The starting design is a 75-residue minibinder that sits against its target, an integrase, using three strands and the loops around them.

Target sequence: MNFVIDKLEGLHVEFSKLVSMMNYARYTTMQAVESLTIEELDYLYDKEANSIGMLLYHMAAIEFYYQIHTFEDREPTEAELERWLPGIELGDLGREKIKGNAIEFYINTLQEVRSKTIETFQSLPDEWLFKTTDFWYDKPANNYFKWFHVFEDEINHRGQIRLIKKMQKAHAVK

Starting binder sequence: GFSPEDLAEAVRLLSPFLTPEQLALVPHGARQFRTKKGKALLKLMRPDDPNFHFIKLDMSDADAERLAELLRKNR

In silico complex, binder last:
């Protein structure tokens, strides 16, 4: 493990900084979840909870959404919504659709989406990160902020994952 | 922004699909789009971070067109 934000092979400088931060966030997610069983991944502390599995699928779904939004400037197709909407929406739909999967399913899904992200970043100049478009509530954002949000959201949910693990452990001791 | 009349009509059309909390978001961040197969969806933006809901609108084509008009007019 290293704690360096650095130039990465095949990426321009700003993308290297961004991906260095994304890699560390992903590392902390993997440390929190890599040994979890299906029962632990599906655990719901109440009927309105998001399970750890749901949060992992959400991270992949959000990254996927920002791929189509920033790389292709479009909304999802019906097929893409069928696959990803349970992760995007969470709630009852997420609880219904995202369960019974081993940790490898989530790791592979996260890696599949991330591989496309990195491949595309390798083809882009740093200037692309500073392009501003209308965004949330017609307020301006650049692609740099949007991709910061992708891993900022992951860090937030990794915190939630750690809390759920503690809740599950505390419940099991009772 | 929404006139009171336009908001009331949008809420009437959307109330079968949204929770009360989600309905409160309509004046600020509701956008409609259609898939390639013509299915209507609502993208509902949250005010305090770049987060959202996608809600399938299982409604008639006439109602979907009316809603789209209201949302565009009041954007």
């Amino acid at each position: 493990m290293n704690f360096v934000i650095d130039k990465l092979e095949g990426l321009h400088v700003e993308f290297s900084k961004l991906v260095s931060m994304m890699n560390y966030a992903r590392y902390t997610t993997m440390q929190a979840v890599e040994s979890l069983t299906i029962e632990e991944l599906d655990y719901l502390y109440d009927k309105e909870a998001n399970s750890i599995g749901m949060l992992l699928y959400h991270m992949a779904a959000i990254e996927f959404y920002y791929q189509i939004h920033t790389f292709e400037d479009r909304e999802p197709t019906e097929a893409e919504l069928e696959r990803w909407l349970p992760g995007i929406e969470l709630g009852d739909l997420g609880r219904e659709k995202i369960k019974g999967n081993a940790i490898e399913f989530y790791i592979n899904t996260l890696q599949e989406v991330r591989s496309k992200t990195i491949e595309t970043f390798q083809s882009l100049p740093d200037e692309w990160l500073f392009k501003t478009t209308d965004f949330w509530y017609d307020k301006p954002a650049n692609n740099y902020f949007k991709w910061f949000h992708v891993f900022e959201d992951e860090i937030n949910h990794r915190g939630q994952i750690r809390l759920i693990k503690k809740m599950q452990k505390a419940h099991a001791v009772k | 922004g929404f006139s009171p009349e336009d908001l009331a009509e949008a809420v009437r059309l959307l109330s079968p699909f949204l929770t009360p909390e989600q309905l409160a978001l309509v004046p600020h961040g509701a956008r409609q789009f259609r898939t390639k197969k013509g299915k209507a969806l609502l993208k509902l933006m949250r005010p305090d971070d770049p987060n959202f809901h996608f809600i399938k609108l299982d409604m008639s084509d006439a109602d979907a067109e009316r809603l789209a008009e209201l949302l565009r007019k009041n954007r």

On the binder's third strand, Phe52 and Phe54 cover a largely hydrophobic patch that includes target Tyr65, Leu81, Leu85 and Ile88. Binder Met45 and the loop after it follow target Phe135, Trp136 and Tyr137, while polar side chains meet the target's acidic Glu75, Glu78, Glu89 and Asp138.

All structures and binding effects here are computed rather than measured. Each candidate is made from, and compared with, the baseline, meaning the best design so far.

## Candidate 1

Compared with the baseline, does the Lys37→Tyr version have better predicted binding?

Prediction: No, binding declines. In the baseline, this loop lysine rests against target Glu78. With tyrosine, the binder cannot be placed reliably, so its new contacts are unknown. Losing a positive charge beside the glutamate may contribute.

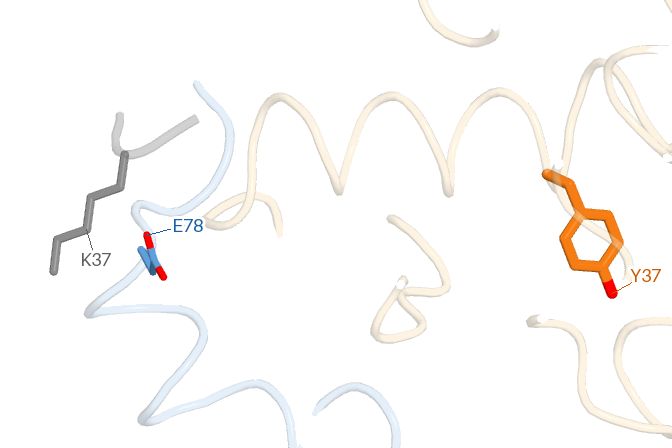
Lys37→Tyr near target Glu78, laid onto the baseline's pose, with the old side chain gray, the new one orange and the target's residues blue. The close-ups each come from a single predicted structure, whose polar contacts are dashed; some don't hold up in repeat predictions, and the text doesn't count them.

## Candidate 2

Does Met45→Pro improve the binder's predicted affinity?

Prediction: Yes, affinity improves greatly, and this becomes the baseline. Proline keeps this second-strand position against target Trp136 and Tyr137, although methionine's backbone hydrogen bond to Tyr137 goes. Elsewhere, binder Leu25 reaches Tyr137, and binder Arg46 gains a salt bridge with target Glu89. Proline's ring restricts the backbone and may hold the following loop in a shape that suits the target.

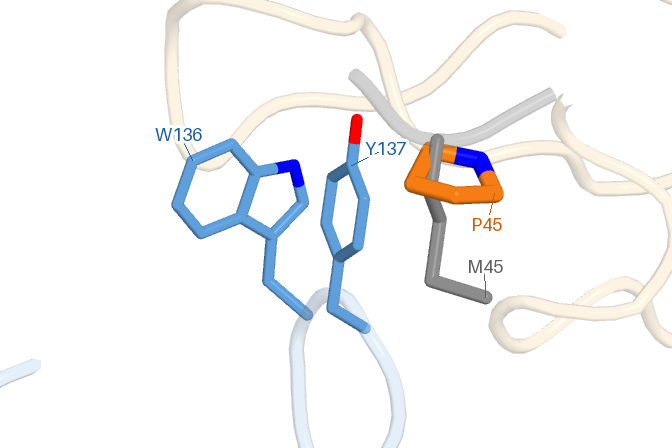
Met45→Pro beside target Trp136 and Tyr137.

## Candidate 3

True or false: Lys36→Arg, Pro50→Leu and Phe54→Arg together strengthen predicted binding.

Prediction: False; binding gets much weaker. No dependable arrangement of the complex emerges. In the baseline, loop residue Lys36 has no lasting partner, Pro50 nestles against target Phe135, Trp136 and His149, and Phe54 covers the hydrophobic patch. Burying a charged arginine there is a plausible cost, though the mutations cannot be judged separately.

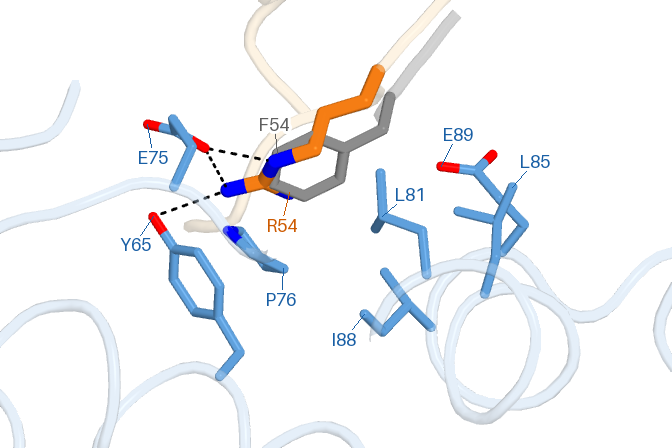
Phe54→Arg among target Tyr65, Pro76, Leu81, Leu85 and Ile88.

## Candidate 4

How would Pro50→Asn, Phe52→Ile and Phe54→Val change the modelled interaction?

Prediction: They would weaken it. Asn50 touches only target Trp136. Ile52 keeps target Tyr65 but loses Phe135 and Trp136. Val54 retains target Leu85 and a backbone bond to Glu89, but no longer reaches Tyr65, Pro76, Leu81 or Ile88. Together, the replacements probably leave too much hydrophobic surface uncovered.

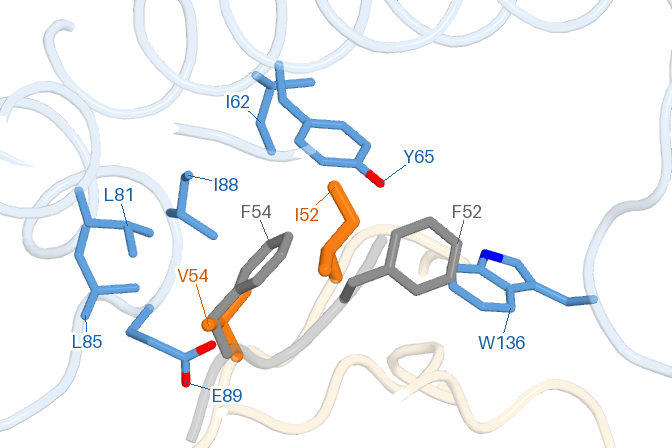
Phe54→Val and Phe52→Ile with target Tyr65, Leu81, Leu85, Ile88 and Trp136.

## Candidate 5

If His28→Asp, Lys36→Glu and Asn51→His went into the binder, would the modelled complex be more or less stable?

Prediction: About equally stable, so the baseline stays. All three lie in loops. Asp28 still touches target Tyr137. Glu36 hydrogen-bonds to the backbone of target Glu78 but brings like charges together. His51 keeps the bond to target His149 and adds contacts with Ile62 and Asp153. Meanwhile, binder Phe54 loses target Pro76 and Leu81, so gains and losses may cancel.

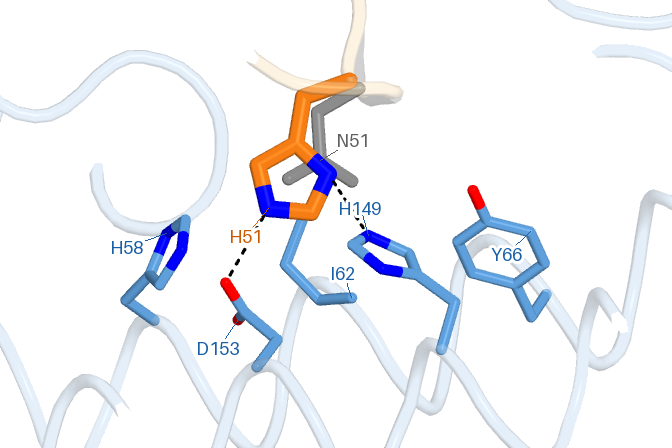
Asn51→His near target Ile62, His149 and Asp153.

## Candidate 6

Is the Pro50→Trp version expected to bind better than the baseline?

Prediction: No, binding declines. Tryptophan lies against target Trp136 and Tyr137 and keeps a backbone bond to His149. It gives up proline's packing against target Phe135 and His149 and its backbone bond to Tyr66. Binder Arg46 and Pro47 also lose backbone bonds to the target, suggesting that the bulky ring displaces the loop.

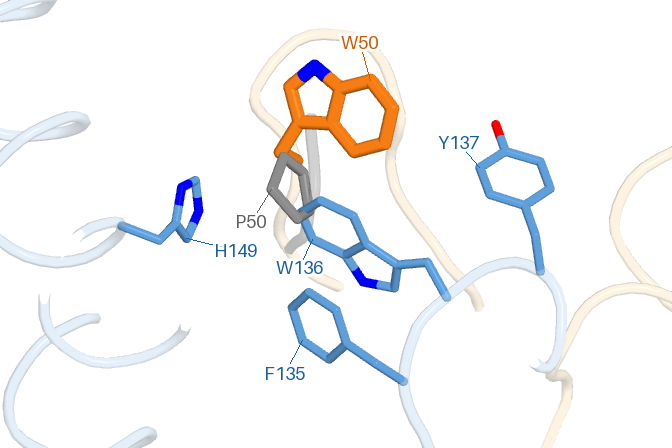
Pro50→Trp with target Phe135, Trp136, Tyr137 and His149.

## Candidate 7

Does Phe17→Tyr raise the computed affinity?

Prediction: No, affinity drops. Neither residue at this loop position makes lasting contact with the target, so direct contacts do not explain the result. The effect may be indirect: a few contacts form elsewhere, while binder Arg31 and Arg46 lose their salt bridges with target Asp138 and Glu89.

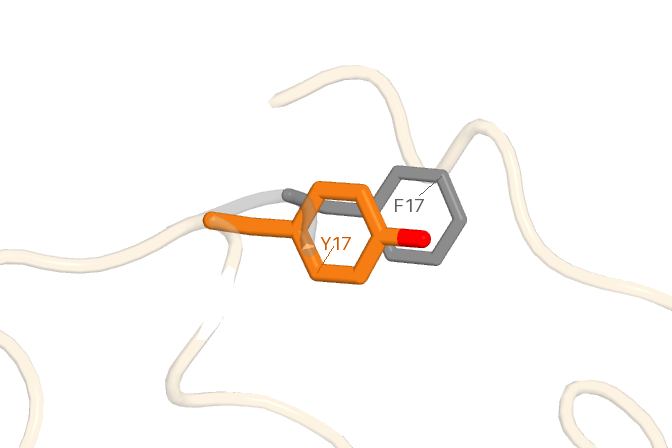
Phe17→Tyr, with no target residue close enough to draw.

## Candidate 8

True or false: Phe33→Val strengthens modelled binding.

Prediction: False; binding gets far weaker. Both side chains touch target Glu75 from the first strand. However, binder Leu41, Phe52 and Phe54 lose contact with target Leu81, Phe135 and Tyr65, respectively. The aromatic ring may brace the binder's hydrophobic face in a way that the smaller valine cannot.

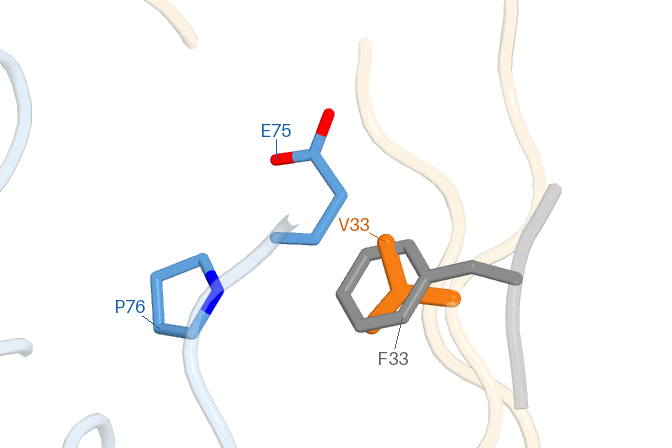
Phe33→Val beside target Glu75 and Pro76.

## Candidate 9

How would His53→Arg change the predicted interaction?

Prediction: It would weaken it. This third-strand histidine hydrogen-bonds to target Glu89. Arginine still touches that glutamate but forms neither a hydrogen bond nor a salt bridge with it. Geometry seems to matter more than charge here, and a new salt bridge between binder Lys39 and target Glu78 apparently fails to compensate.

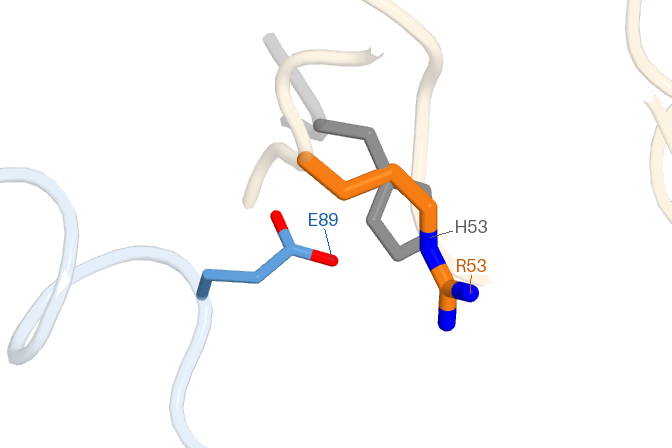
His53→Arg beside target Glu89.

## Candidate 10

With Thr35→Lys in the binder, would the computed complex be more or less stable?

Prediction: Less stable. Threonine sits against target Glu78 from the first strand, whereas lysine hydrogen-bonds to the backbone of target Pro76. Binder Leu25 and Pro47 also lose their contacts with target Tyr137. A short, branched residue, well suited to strands, may seat the binder better than a long, flexible one.

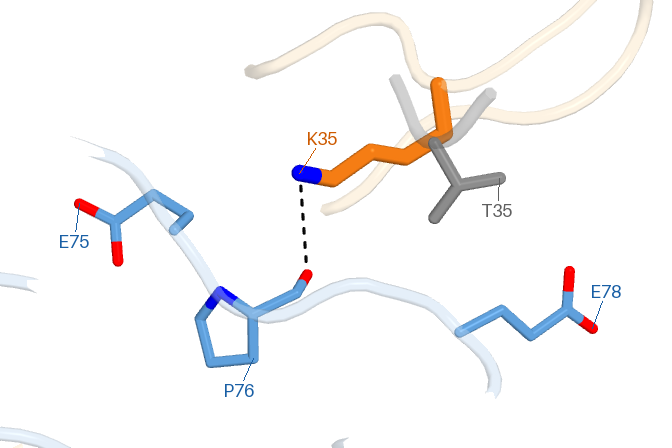
Thr35→Lys near target Glu75, Pro76 and Glu78.

## Candidate 11

Does the version with Thr35→Arg, Pro50→Trp and Asn51→Leu improve on the baseline's predicted binding?

Prediction: No, binding declines sharply. The binder's placement becomes too uncertain to read contacts from. In the baseline, Thr35 meets target Glu78, while Pro50 and Asn51 both bond to target His149. Leucine's side chain cannot form such a bond. Pro50→Trp is already unfavorable alone, but each mutation's share here is unknown.

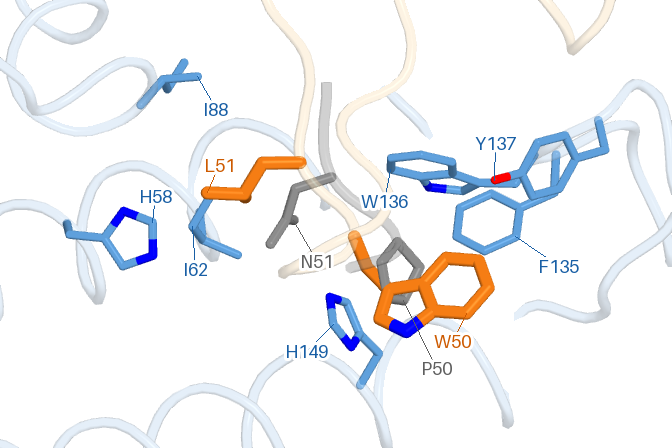
Pro50→Trp and Asn51→Leu with target Phe135, Trp136, Tyr137 and His149.

## Candidate 12

Do Arg46→Met, Pro47→Val and Pro50→Asn improve the expected affinity?

Prediction: No, affinity drops steeply. In the baseline loop, Arg46 pairs with target Glu89 and bonds to Trp136, Pro47 bonds to target Tyr137, and Pro50 fits among the target's aromatic rings. The candidate yields no trustworthy bound structure. Removing a charge and two prolines may cost the loop both attraction and rigidity.

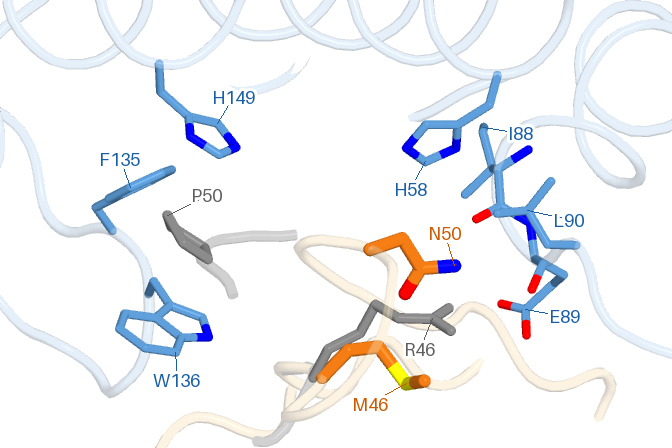
Pro50→Asn and Arg46→Met, laid onto the baseline's pose, near target Glu89, Phe135, Trp136 and His149.

## Candidate 13

True or false: Leu41→Trp strengthens predicted binding.

Prediction: True, binding improves, and Trp41 joins Pro45 in the baseline. From the second strand, leucine reaches only target Leu81, while tryptophan spans Leu81 and Leu85. Binder Phe33 also gains contact with target Pro76 and Leu81. The broad ring probably fills out the hydrophobic face against this target helix.

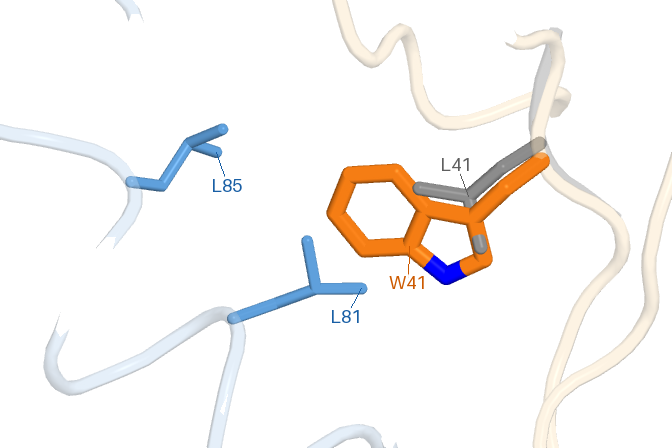
Leu41→Trp beside target Leu81 and Leu85.

## Candidate 14

How would Lys36→Asp, Lys39→Val and Asp49→His change the computed interaction?

Prediction: They would strengthen it, and all three enter the baseline. Neither lysine has a consistent target partner. Asp36 now touches target Thr77 and hydrogen-bonds to the backbone of Glu78, while second-strand Val39 and loop residue Lys37 settle against that glutamate. His49 keeps aspartate's backbone bond to target Trp136. A closer fit around Glu78 may explain the gain, but no single mutation can be credited.

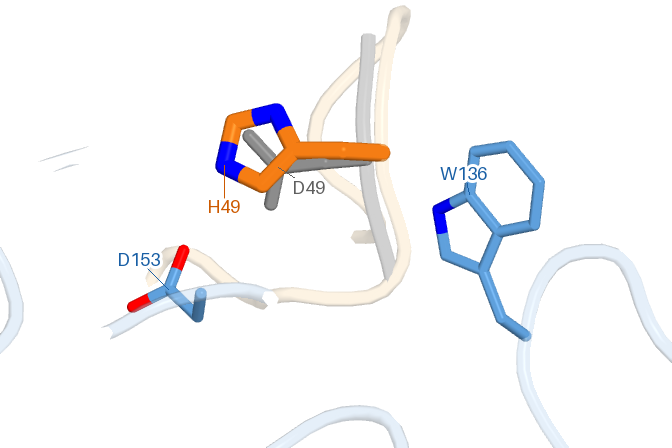
Asp49→His near target Trp136 and Asp153.

## Candidate 15

Would Asn51→Gly make the modelled complex more or less stable?

Prediction: About equally stable, so the baseline keeps asparagine. Glycine gives up the hydrogen bond to target His149 and only grazes Trp136. Binder Pro50 and Phe52 also lose contacts with target Tyr66 and Tyr65, respectively. The contacts do not explain why these losses are tolerated.

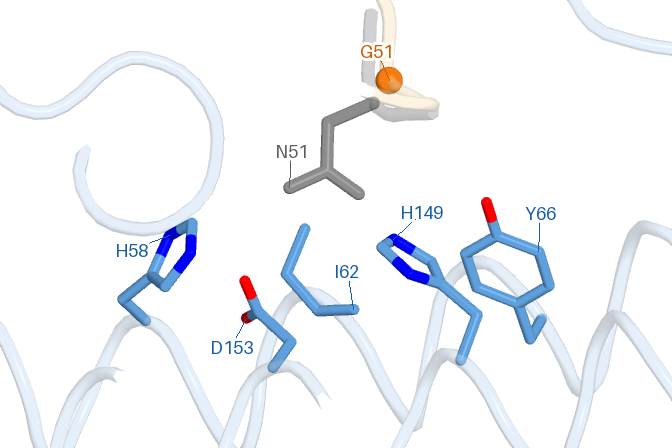
Asn51→Gly near target Ile62, Tyr66, His149 and Asp153.

## Candidate 16

Compared with the baseline, does the Gly29→Arg version have better predicted binding?

Prediction: No, binding declines. This loop glycine bonds through its backbone to target Asp138. Arginine instead forms a salt bridge with Asp138 and leans on target Tyr137. Binder Arg46 gains a salt bridge too, while binder Asn51 loses its bond to target His149. These contacts do not clearly explain the decline, though the loop may need glycine's backbone freedom.

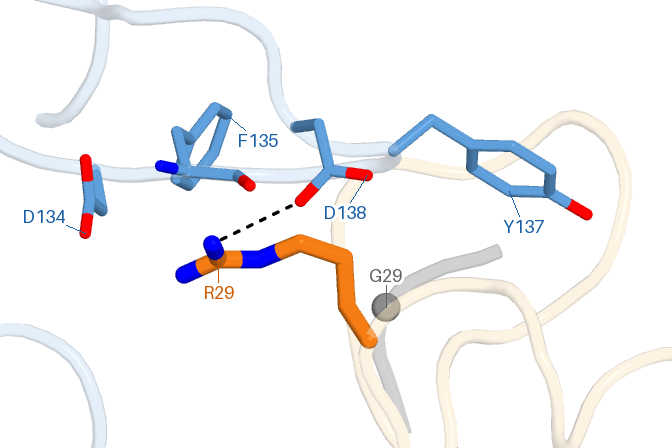
Gly29→Arg near target Tyr137 and Asp138.

## The best design

The best design carries Lys36→Asp, Lys39→Val, Leu41→Trp, Met45→Pro and Asp49→His, and it is predicted to bind far better than the start.

Final binder sequence: GFSPEDLAEAVRLLSPFLTPEQLALVPHGARQFRTDKGVAWLKLPRPDHPNFHFIKLDMSDADAERLAELLRKNR

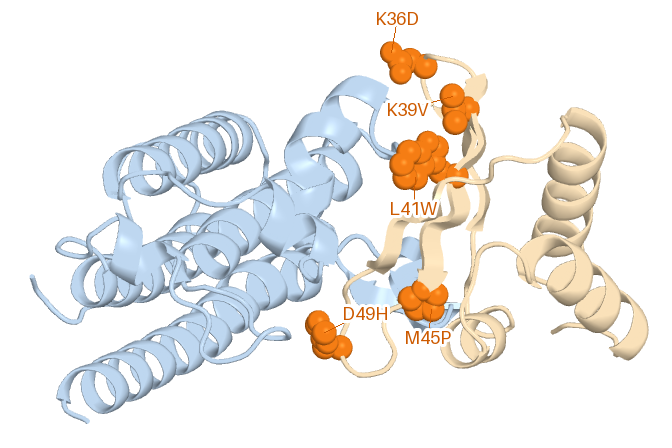
The whole final complex, with the target pale blue, the binder pale orange and the side chains that differ from the start as orange spheres.

## What this target wants

The predictions favor a broad aromatic face. Binder Phe33, Trp41, Phe52 and Phe54 together cover target Tyr65, Pro76, Leu81, Leu85, Ile88, Phe135 and Trp136. They also favor proline at binder positions 45 and 50, in a stretch whose backbone bonds to target Trp136, Tyr137 and His149.

Around the target's acidic residues, they favor precise fit over added positive charge: binder His53 at Glu89, Gly29 at Asp138, and Thr35 and Lys37 at Glu78. Binder Asp36, Val39 and His49 are favored as a set, while position 51 appears tolerant. Binder Arg31 and Lys43 supply salt bridges, though no candidate tests them directly.

The predictions argue against shrinking the binder's aromatic face or putting a charge into it, replacing Pro50, and adding long basic side chains merely because a target acid is near. Even a position away from the interface, such as binder Phe17, is not necessarily free to change.